# Fitting a minibinder to adenosylmethionine decarboxylase

The surface this binder covers on adenosylmethionine decarboxylase, from the Patescibacteria group, includes a helix, a neighboring strand and a stretch near the end of the chain. The 64-residue minibinder lays its helices across this surface and pairs a strand with the target on either side. All structures and binding effects here are computed, not measured.

The target sequence: MPDQNQVGFGLHLTLDGYGGPKNTLADKNLVTKALHQLPDLLNMQRITKPQVIWYSGMIPEDCGVSGIVMIAESHISIHTFSEKNFLTADVYSCKIFDTEKTINYFKKHFSLKELEINIIRRGLKFPKTVVHKSNDEKLQVLLPPVFRNQNHYFQVIRA

The starting binder: MIRVTPEFRRASKAERIRWAREMRAQARTEEERVVALALFVAAVTGSDTATLTKRGNQTTIRAR

Predicted complex (target, then binder):
Amino acid sequence: MPDQNQVGFGLHLTLDGYGGPKNTLADKNLVTKALHQLPDLLNMQRITKPQVIWYSGMIPEDCGVSGIVMIAESHISIHTFSEKNFLTADVYSCKIFDTEKTINYFKKHFSLKELEINIIRRGLKFPKTVVHKSNDEKLQVLLPPVFRNQNHYFQVIRA
Amino acid sequence: MIRVTPEFRRASKAERIRWAREMRAQARTEEERVVALALFVAAVTGSDTATLTKRGNQTTIRAR
Repeated sequence: MPDQNQVGFGLHLTLDGYGGPKNTLADKNLVTKALHQLPDLLNMQRITKPQVIWYSGMIPEDCGVSGIVMIAESHISIHTFSEKNFLTADVYSCKIFDTEKTINYFKKHFSLKELEINIIRRGLKFPKTVVHKSNDEKLQVLLPPVFRNQNHYFQVIRA
Repeated sequence: MIRVTPEFRRASKAERIRWAREMRAQARTEEERVVALALFVAAVTGSDTATLTKRGNQTTIRAR
């Protein structure tokens, strides 16, 4: 029964960021810049220009900037709700990418204060060409001791 | 759930990030990589804890 070490079809990172300044999240140019810069940072090739619009929702709380760029491996999307100091983003690629760099970029570029992150392996049954070895780690659904070693920086506390 | 130590909390942001990256560099399992990432999220947000939840193919990190 496994939790497969196989690389699925792709890696999907979602990021929900809270506390971004209203003027920052309402700035179409900052969203456009992110859709240009983040693929370069992650060694992804853009295959479209970023498409970025101001979205006027049915209520003011839904207004914000929406943007998407297609990359060779899938897409990056960013949606802001500037009146709510909220940003939600997707980075999806059929190749493994550096999630730390991704998270750091969003945190700094949009001055986000709090983050919720989901990392999702997609298409687990998709037949694949072998990718780099770093992708074959099996991750068990049951992680009875996630870590055995504490170091000087953190402790694992079981709920 | 992980909880940062007083030493981690007192460190500068740059030091906290460096330590999270050291853990990432030493990680040999996906579990260790995910914990290193959670520590990184705590480092950049100034959080005291990070909750890791895994359900099937999805890992969720929330730092507080």

Every swap is in the binder. Each variant is built on and compared with the reference, the best design so far.

## Facing the target's helix

Is E22R/F40M worth synthesizing for tighter binding? No, it is predicted to bind far worse. In the reference, the binder's Phe40 rests against the target's Glu100 and Asn104, while Glu22 only grazes the target's Tyr153. The variant has no reliable bound position. Trading a flat ring for flexible methionine may cost packing, but the charge reversal could also be responsible.

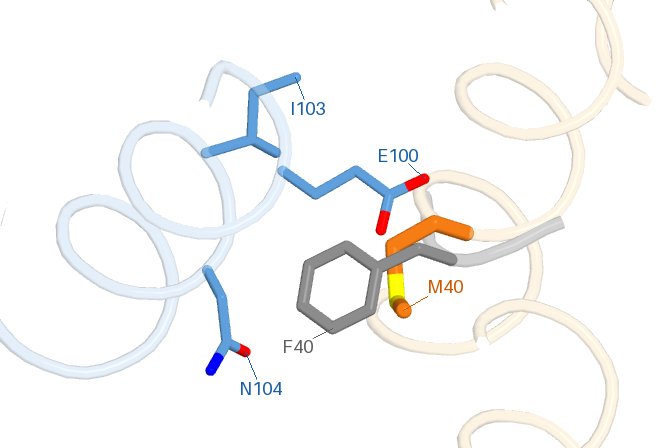
F40M beside the target's Glu100, Ile103 and Asn104, with the old side chain gray, the new one orange and target residues blue. Throughout, dashed lines are the polar contacts of just the one model drawn; only those that persist from model to model count as bonds in the text.

Is Q26N/V44I predicted to bind more strongly? Yes, it appears to, and it becomes the reference. Binder residue 26 makes no lasting contact in either form. Ile44 still leans on the target's Lys107, though it lacks Val44's backbone hydrogen bond to it. The extra carbon may fit better against the lysine's greasy stem, but the contacts show no obvious gain.

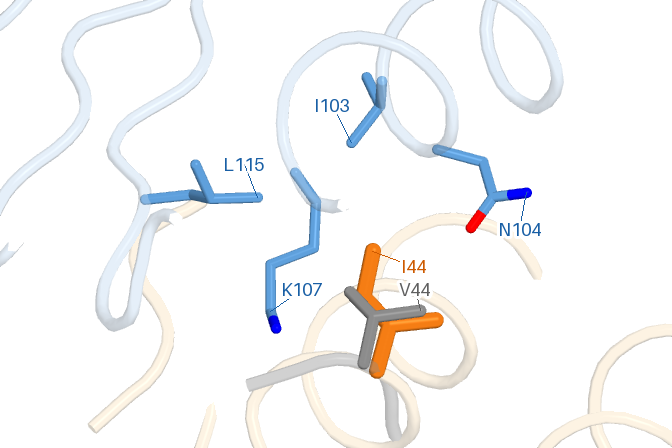
V44I near the target's Ile103, Asn104, Lys107 and Leu115.

Does E7S/R24P tighten or loosen predicted binding? It loosens it severely, leaving no dependable model of the complex. The binder's Glu7 only brushes the target's His152, but Arg24 forms salt bridges with the target's Asp98 and Glu100. Proline removes that positive charge and tends to disrupt helices, making it the likelier culprit.

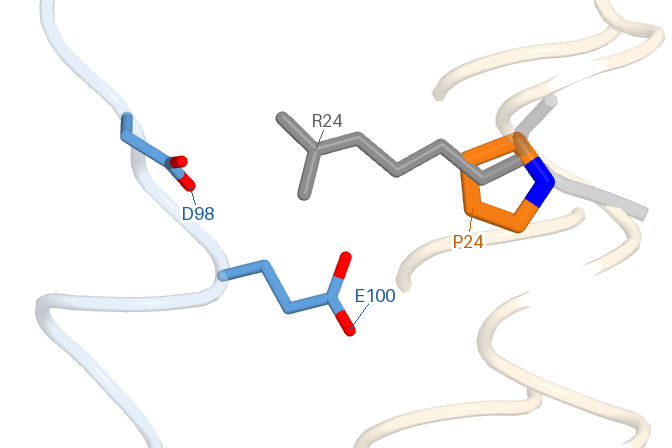
R24P opposite the target's Asp98 and Glu100.

Is L37F/I61L a help, a hindrance or neither? A major hindrance, the prediction says, with no convincing placement on the target. In the reference, the binder's Leu37 nestles among the target's Thr99, Glu100 and Ile103, and Ile61 pairs its backbone with the target's Ile117. Phenylalanine may be too bulky here, and leucine generally suits strands less well than isoleucine.

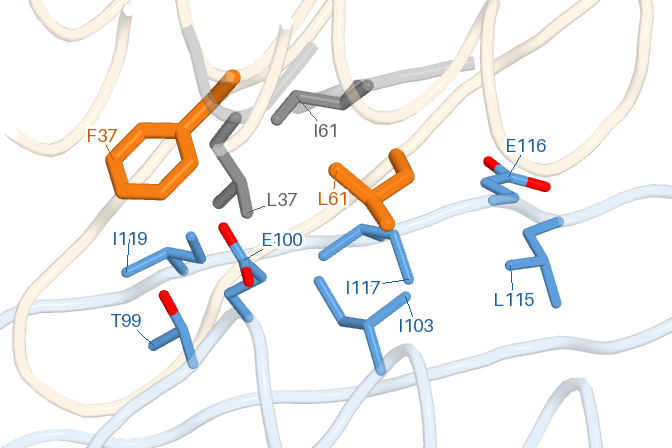
L37F/I61L, overlaid on the earlier design's pose, near the target's Thr99, Glu100, Ile103 and Ile117.

Would L37K/N57G be worth making? No, predicted binding falls sharply, and again no trustworthy complex emerges. Lysine puts a charge where the binder's Leu37 meets the target's hydrophobic Ile103. Glycine strips the side chain from Asn57, which hydrogen-bonds to the target's Arg121 backbone and touches Leu124. Either could do harm, though both replacements of Leu37 accompany large setbacks.

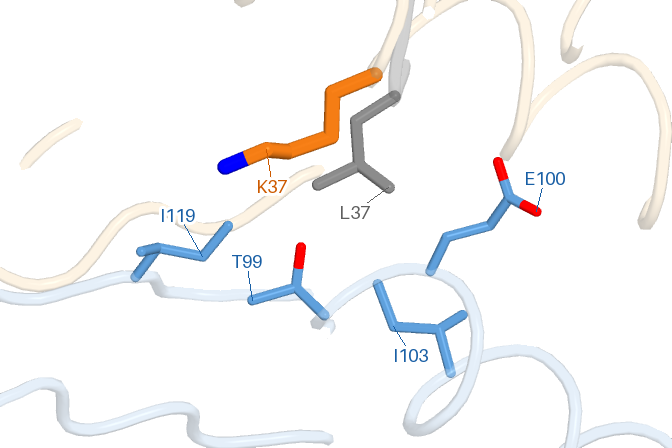
L37K, superimposed on the earlier design's pose, by the target's Thr99, Glu100, Ile103 and Ile119.

Should R24Q/R55H bind more strongly? No, the model suggests weaker binding. The binder's Gln24 loses both salt bridges and scarcely reaches the target's Glu100, while Leu37 slips off the target's Thr99. Binder position 55 has no regular contact either way. Glutamine is comfortable in helices, so this points to the value of arginine's charge and reach.

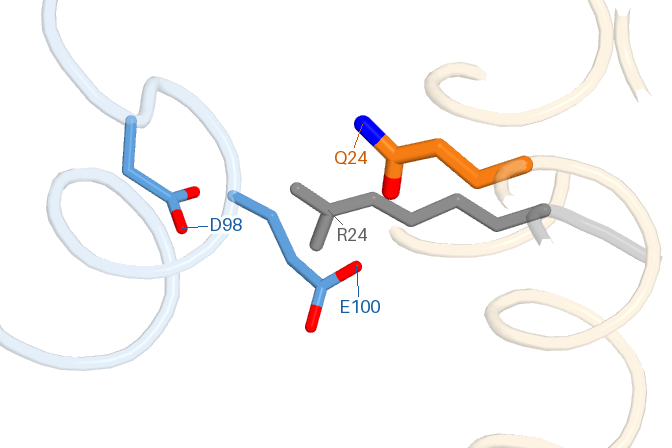
R24Q with the target's Asp98 and Glu100.

With F8M/F40Y, is the predicted grip tighter or looser? Looser, by the look of it. The binder's Met8 touches the target's Tyr153 as Phe8 does. Tyr40 keeps the packing against the target's Glu100 and Asn104 and adds a hydrogen bond to the latter. The contacts do not explain the decline, and they show that an extra hydrogen bond is no guarantee of improvement.

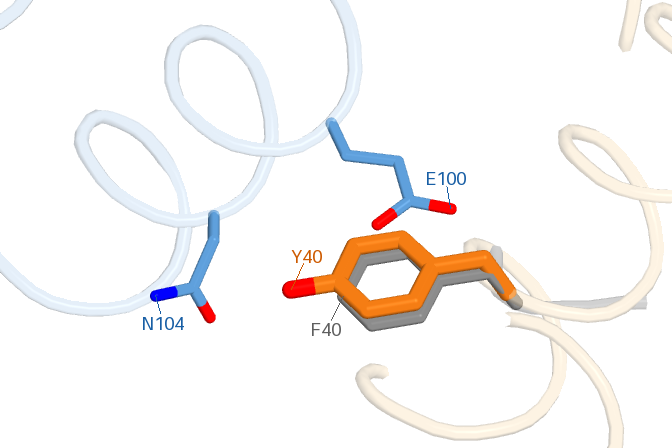
F40Y against the target's Glu100 and Asn104.

## The rim and the paired strands

What is the verdict on E7K/E32Y? Neither help nor hindrance is predicted, so the reference stands. The binder's Lys7 reaches the target's Tyr153, whereas Glu7 skims His152. Tyr32 exchanges Glu32's contact with the target's Phe147 for packing on Leu143 and Pro144, plus a hydrogen bond to the Leu143 backbone. These new contacts bring no evident net benefit.

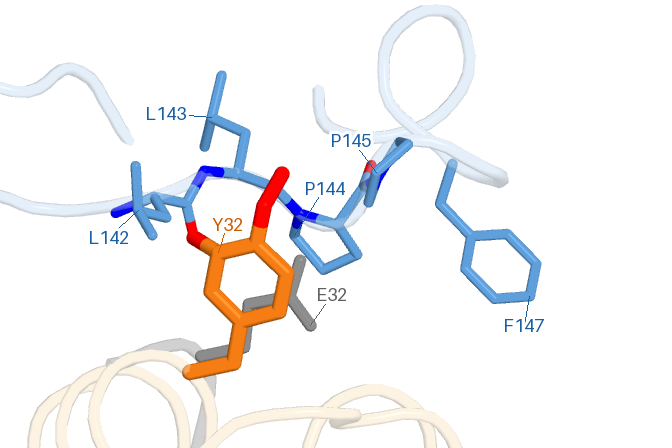
E32Y alongside the target's Leu143, Pro144 and Phe147.

Is L52F/K54F a good candidate for synthesis? No, it is expected to bind much worse. Neither ring finds a stable partner, although the binder's Lys54 previously skirts the target's Leu139 and Val141. Elsewhere, the binder's Glu32 leaves the target's Phe147, and Leu37 leaves Thr99. Two bulky groups on one strand may disturb the binder's own packing.

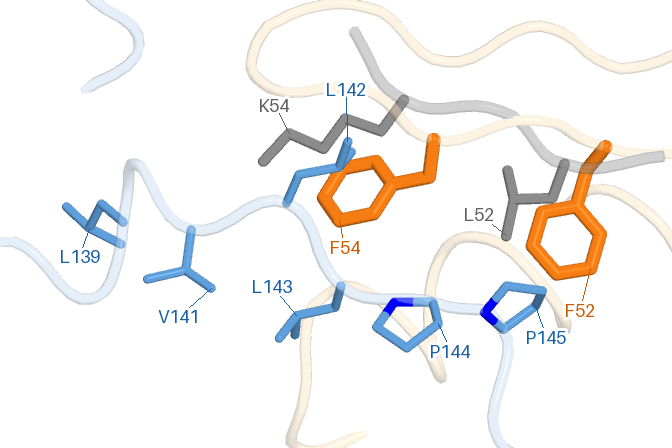
L52F/K54F near the target's stretch from Leu139 to Pro145.

Is E30D/Q58N predicted to bind more strongly? No, it appears comparable and is set aside. Both swaps shorten a side chain by one carbon. The binder's Asp30 gives up Glu30's salt bridge to the target's Arg121, while Asn58 preserves Gln58's hydrogen bond to the target's Asn118 and packing on Asn118 and Ile120. That salt bridge may therefore contribute little.

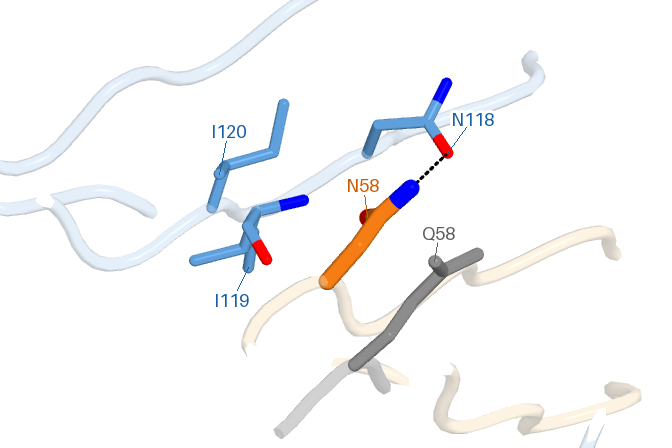
Q58N across from the target's Asn118, Ile119 and Ile120.

Does T45D/T59F tighten or loosen the modelled interaction? It loosens it greatly. The binder's Thr45 packs against the target's Lys107 and Leu115; Asp45 forms a salt bridge with Lys107 but abandons Leu115, as does the binder's Val41. Phe59 retains the backbone pairing with the target's Ile119, which the binder's Leu37 now touches too. A charge beside hydrophobic Leu115 may be costly, as may the larger ring.

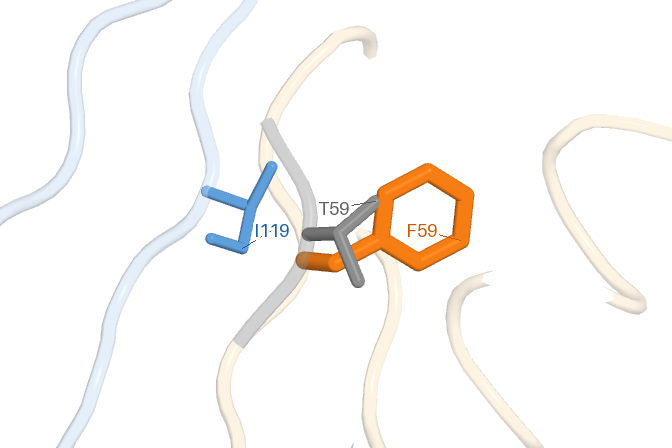
T59F next to the target's Ile119.

Does R3D/L52I help or hinder? Neither, really, in the prediction, and the reference stays. Like Arg3, the binder's Asp3 pairs its backbone with the target's Gln155 and touches Ile157, which may be why reversing the charge is tolerated. Binder position 52 remains without a steady partner. The binder does shift, however, and its Met23 and Glu32 lose the target's Phe147.

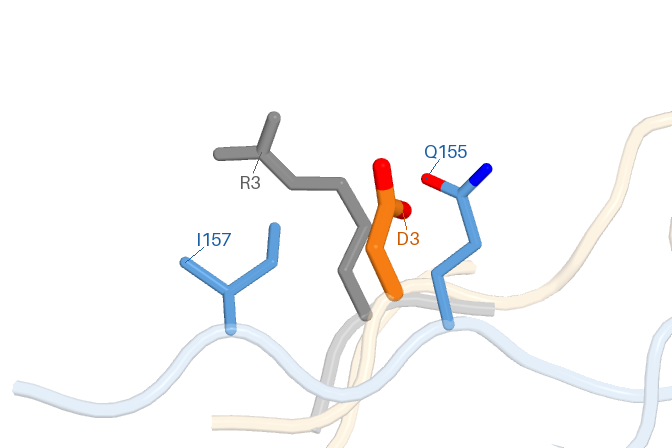
R3D beside the target's Gln155 and Ile157.

Is R62Y/R64L worth making for a tighter hold? No, it probably binds worse, according to the model. The binder's Tyr62 still lies against the target's Glu116 but cannot replace Arg62's salt bridge. Binder residue 64 hardly touches the target's Glu114 in either form. Removing two positive charges from an acidic strand plausibly weakens the attraction.

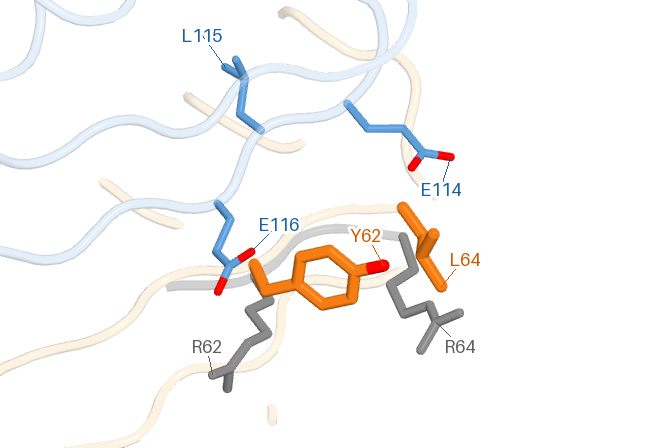
R62Y/R64L along the target's Glu114, Leu115 and Glu116.

## Along the binder's third helix

Is stronger binding predicted for A42I/T45L? Yes, and this variant takes over as the reference. The binder's Leu45 keeps Thr45's contacts with the target's Lys107 and Leu115 and extends to Lys113 and Glu114. The binder's Arg64 settles against Glu114, while Val41 loses Leu115. A longer nonpolar side chain seems to fill this corner better, although Ile42, with no consistent target contact, could contribute from within the binder.

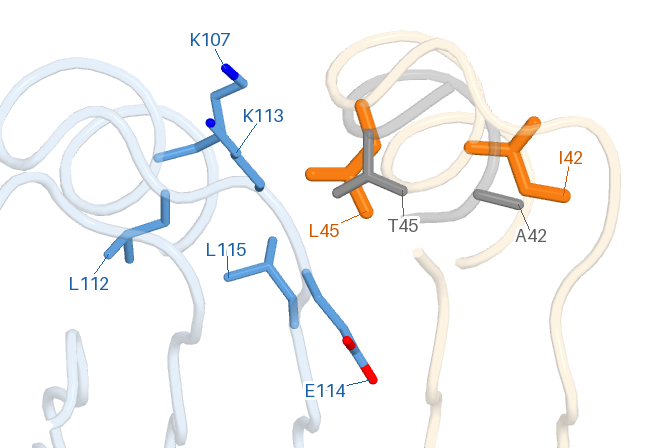
T45L/A42I near the target's Lys107, Lys113, Glu114 and Leu115.

Is binding tightened or loosened by E32Y/L52T? Loosened, as modelled. In this reference, the binder's Glu32 has no steady partner, and Tyr32 gains the target's Pro144, Val146 and Phe147. Binder position 52 still contributes no stable contact. Despite some added packing elsewhere, the binder's Arg24 loses its salt bridge to the target's Asp98, Arg21 its packing on Glu100, and Leu37 its touch on Thr99. Those losses may outweigh the gains.

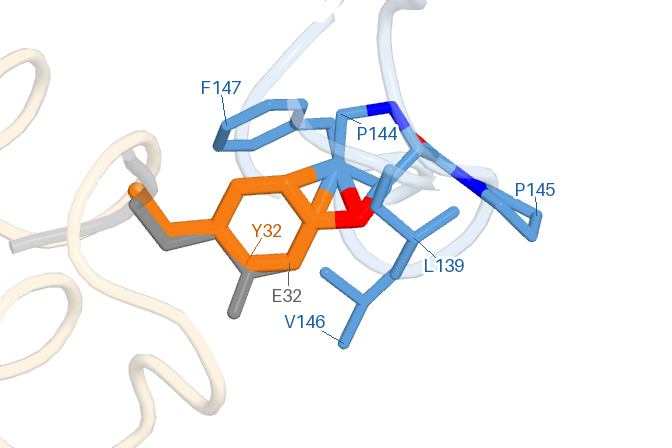
E32Y by the target's Pro144, Val146 and Phe147, with the old binder overlaid on the new pose.

And is V35R/T49E a help, a hindrance or neither? A help, by prediction, and it becomes the reference. The binder's Arg35 keeps Val35's contact with the target's Phe154 and also reaches Gln150. The binder's Met23 and Glu32 now engage Gln150 too, and Leu39 meets the target's Tyr153, though Thr5 stops packing on His152. Arginine's long stem and polar tip plausibly suit this mixed surface. Binder position 49 has no regular contact before or after, but an indirect effect remains possible.

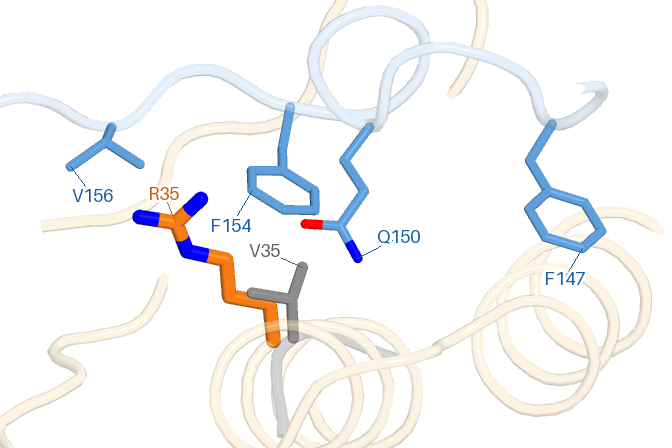
V35R among the target's Phe147, Gln150, Phe154 and Val156.

## What this surface wants

The best design carries Q26N/V35R/A42I/V44I/T45L/T49E. It has a confidently modelled interface and is predicted to bind far better than the start.

Its sequence: MIRVTPEFRRASKAERIRWAREMRANARTEEERVRALALFVIAILGSDEATLTKRGNQTTIRAR

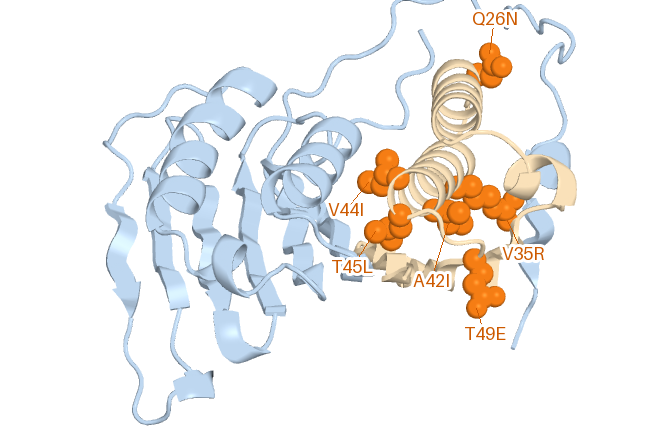
The whole final complex, with the target pale blue, the binder pale orange and side chains that differ from the start as orange spheres.

Because swaps come in pairs, preferences at single positions are inferences. The predictions favor a nonpolar face against the target's helix and adjoining Leu115, made of the binder's Leu37, Phe40, Val41, Ile44 and Leu45. They also favor positive charge opposite acidic patches, with binder Arg24 facing the target's Asp98 and Glu100, and binder Arg62 facing Glu116.

Backbone pairing holds both flanks, along the target's Leu115 to Arg121 and Tyr153 to Ile157. Near the second, the favored design covers the target's Tyr153 and Phe154 with the binder's Phe8, Met23 and Leu39, and reaches Gln150 with the long Arg35.

In the binder, the predictions argue against removing the charge at 24 or 62, placing a ring or lysine at 37, putting an acid at 45, and crowding 52 and 54 with aromatics. They give little reason to chase extra contacts at the rim if those on the target's helix are lost along the way.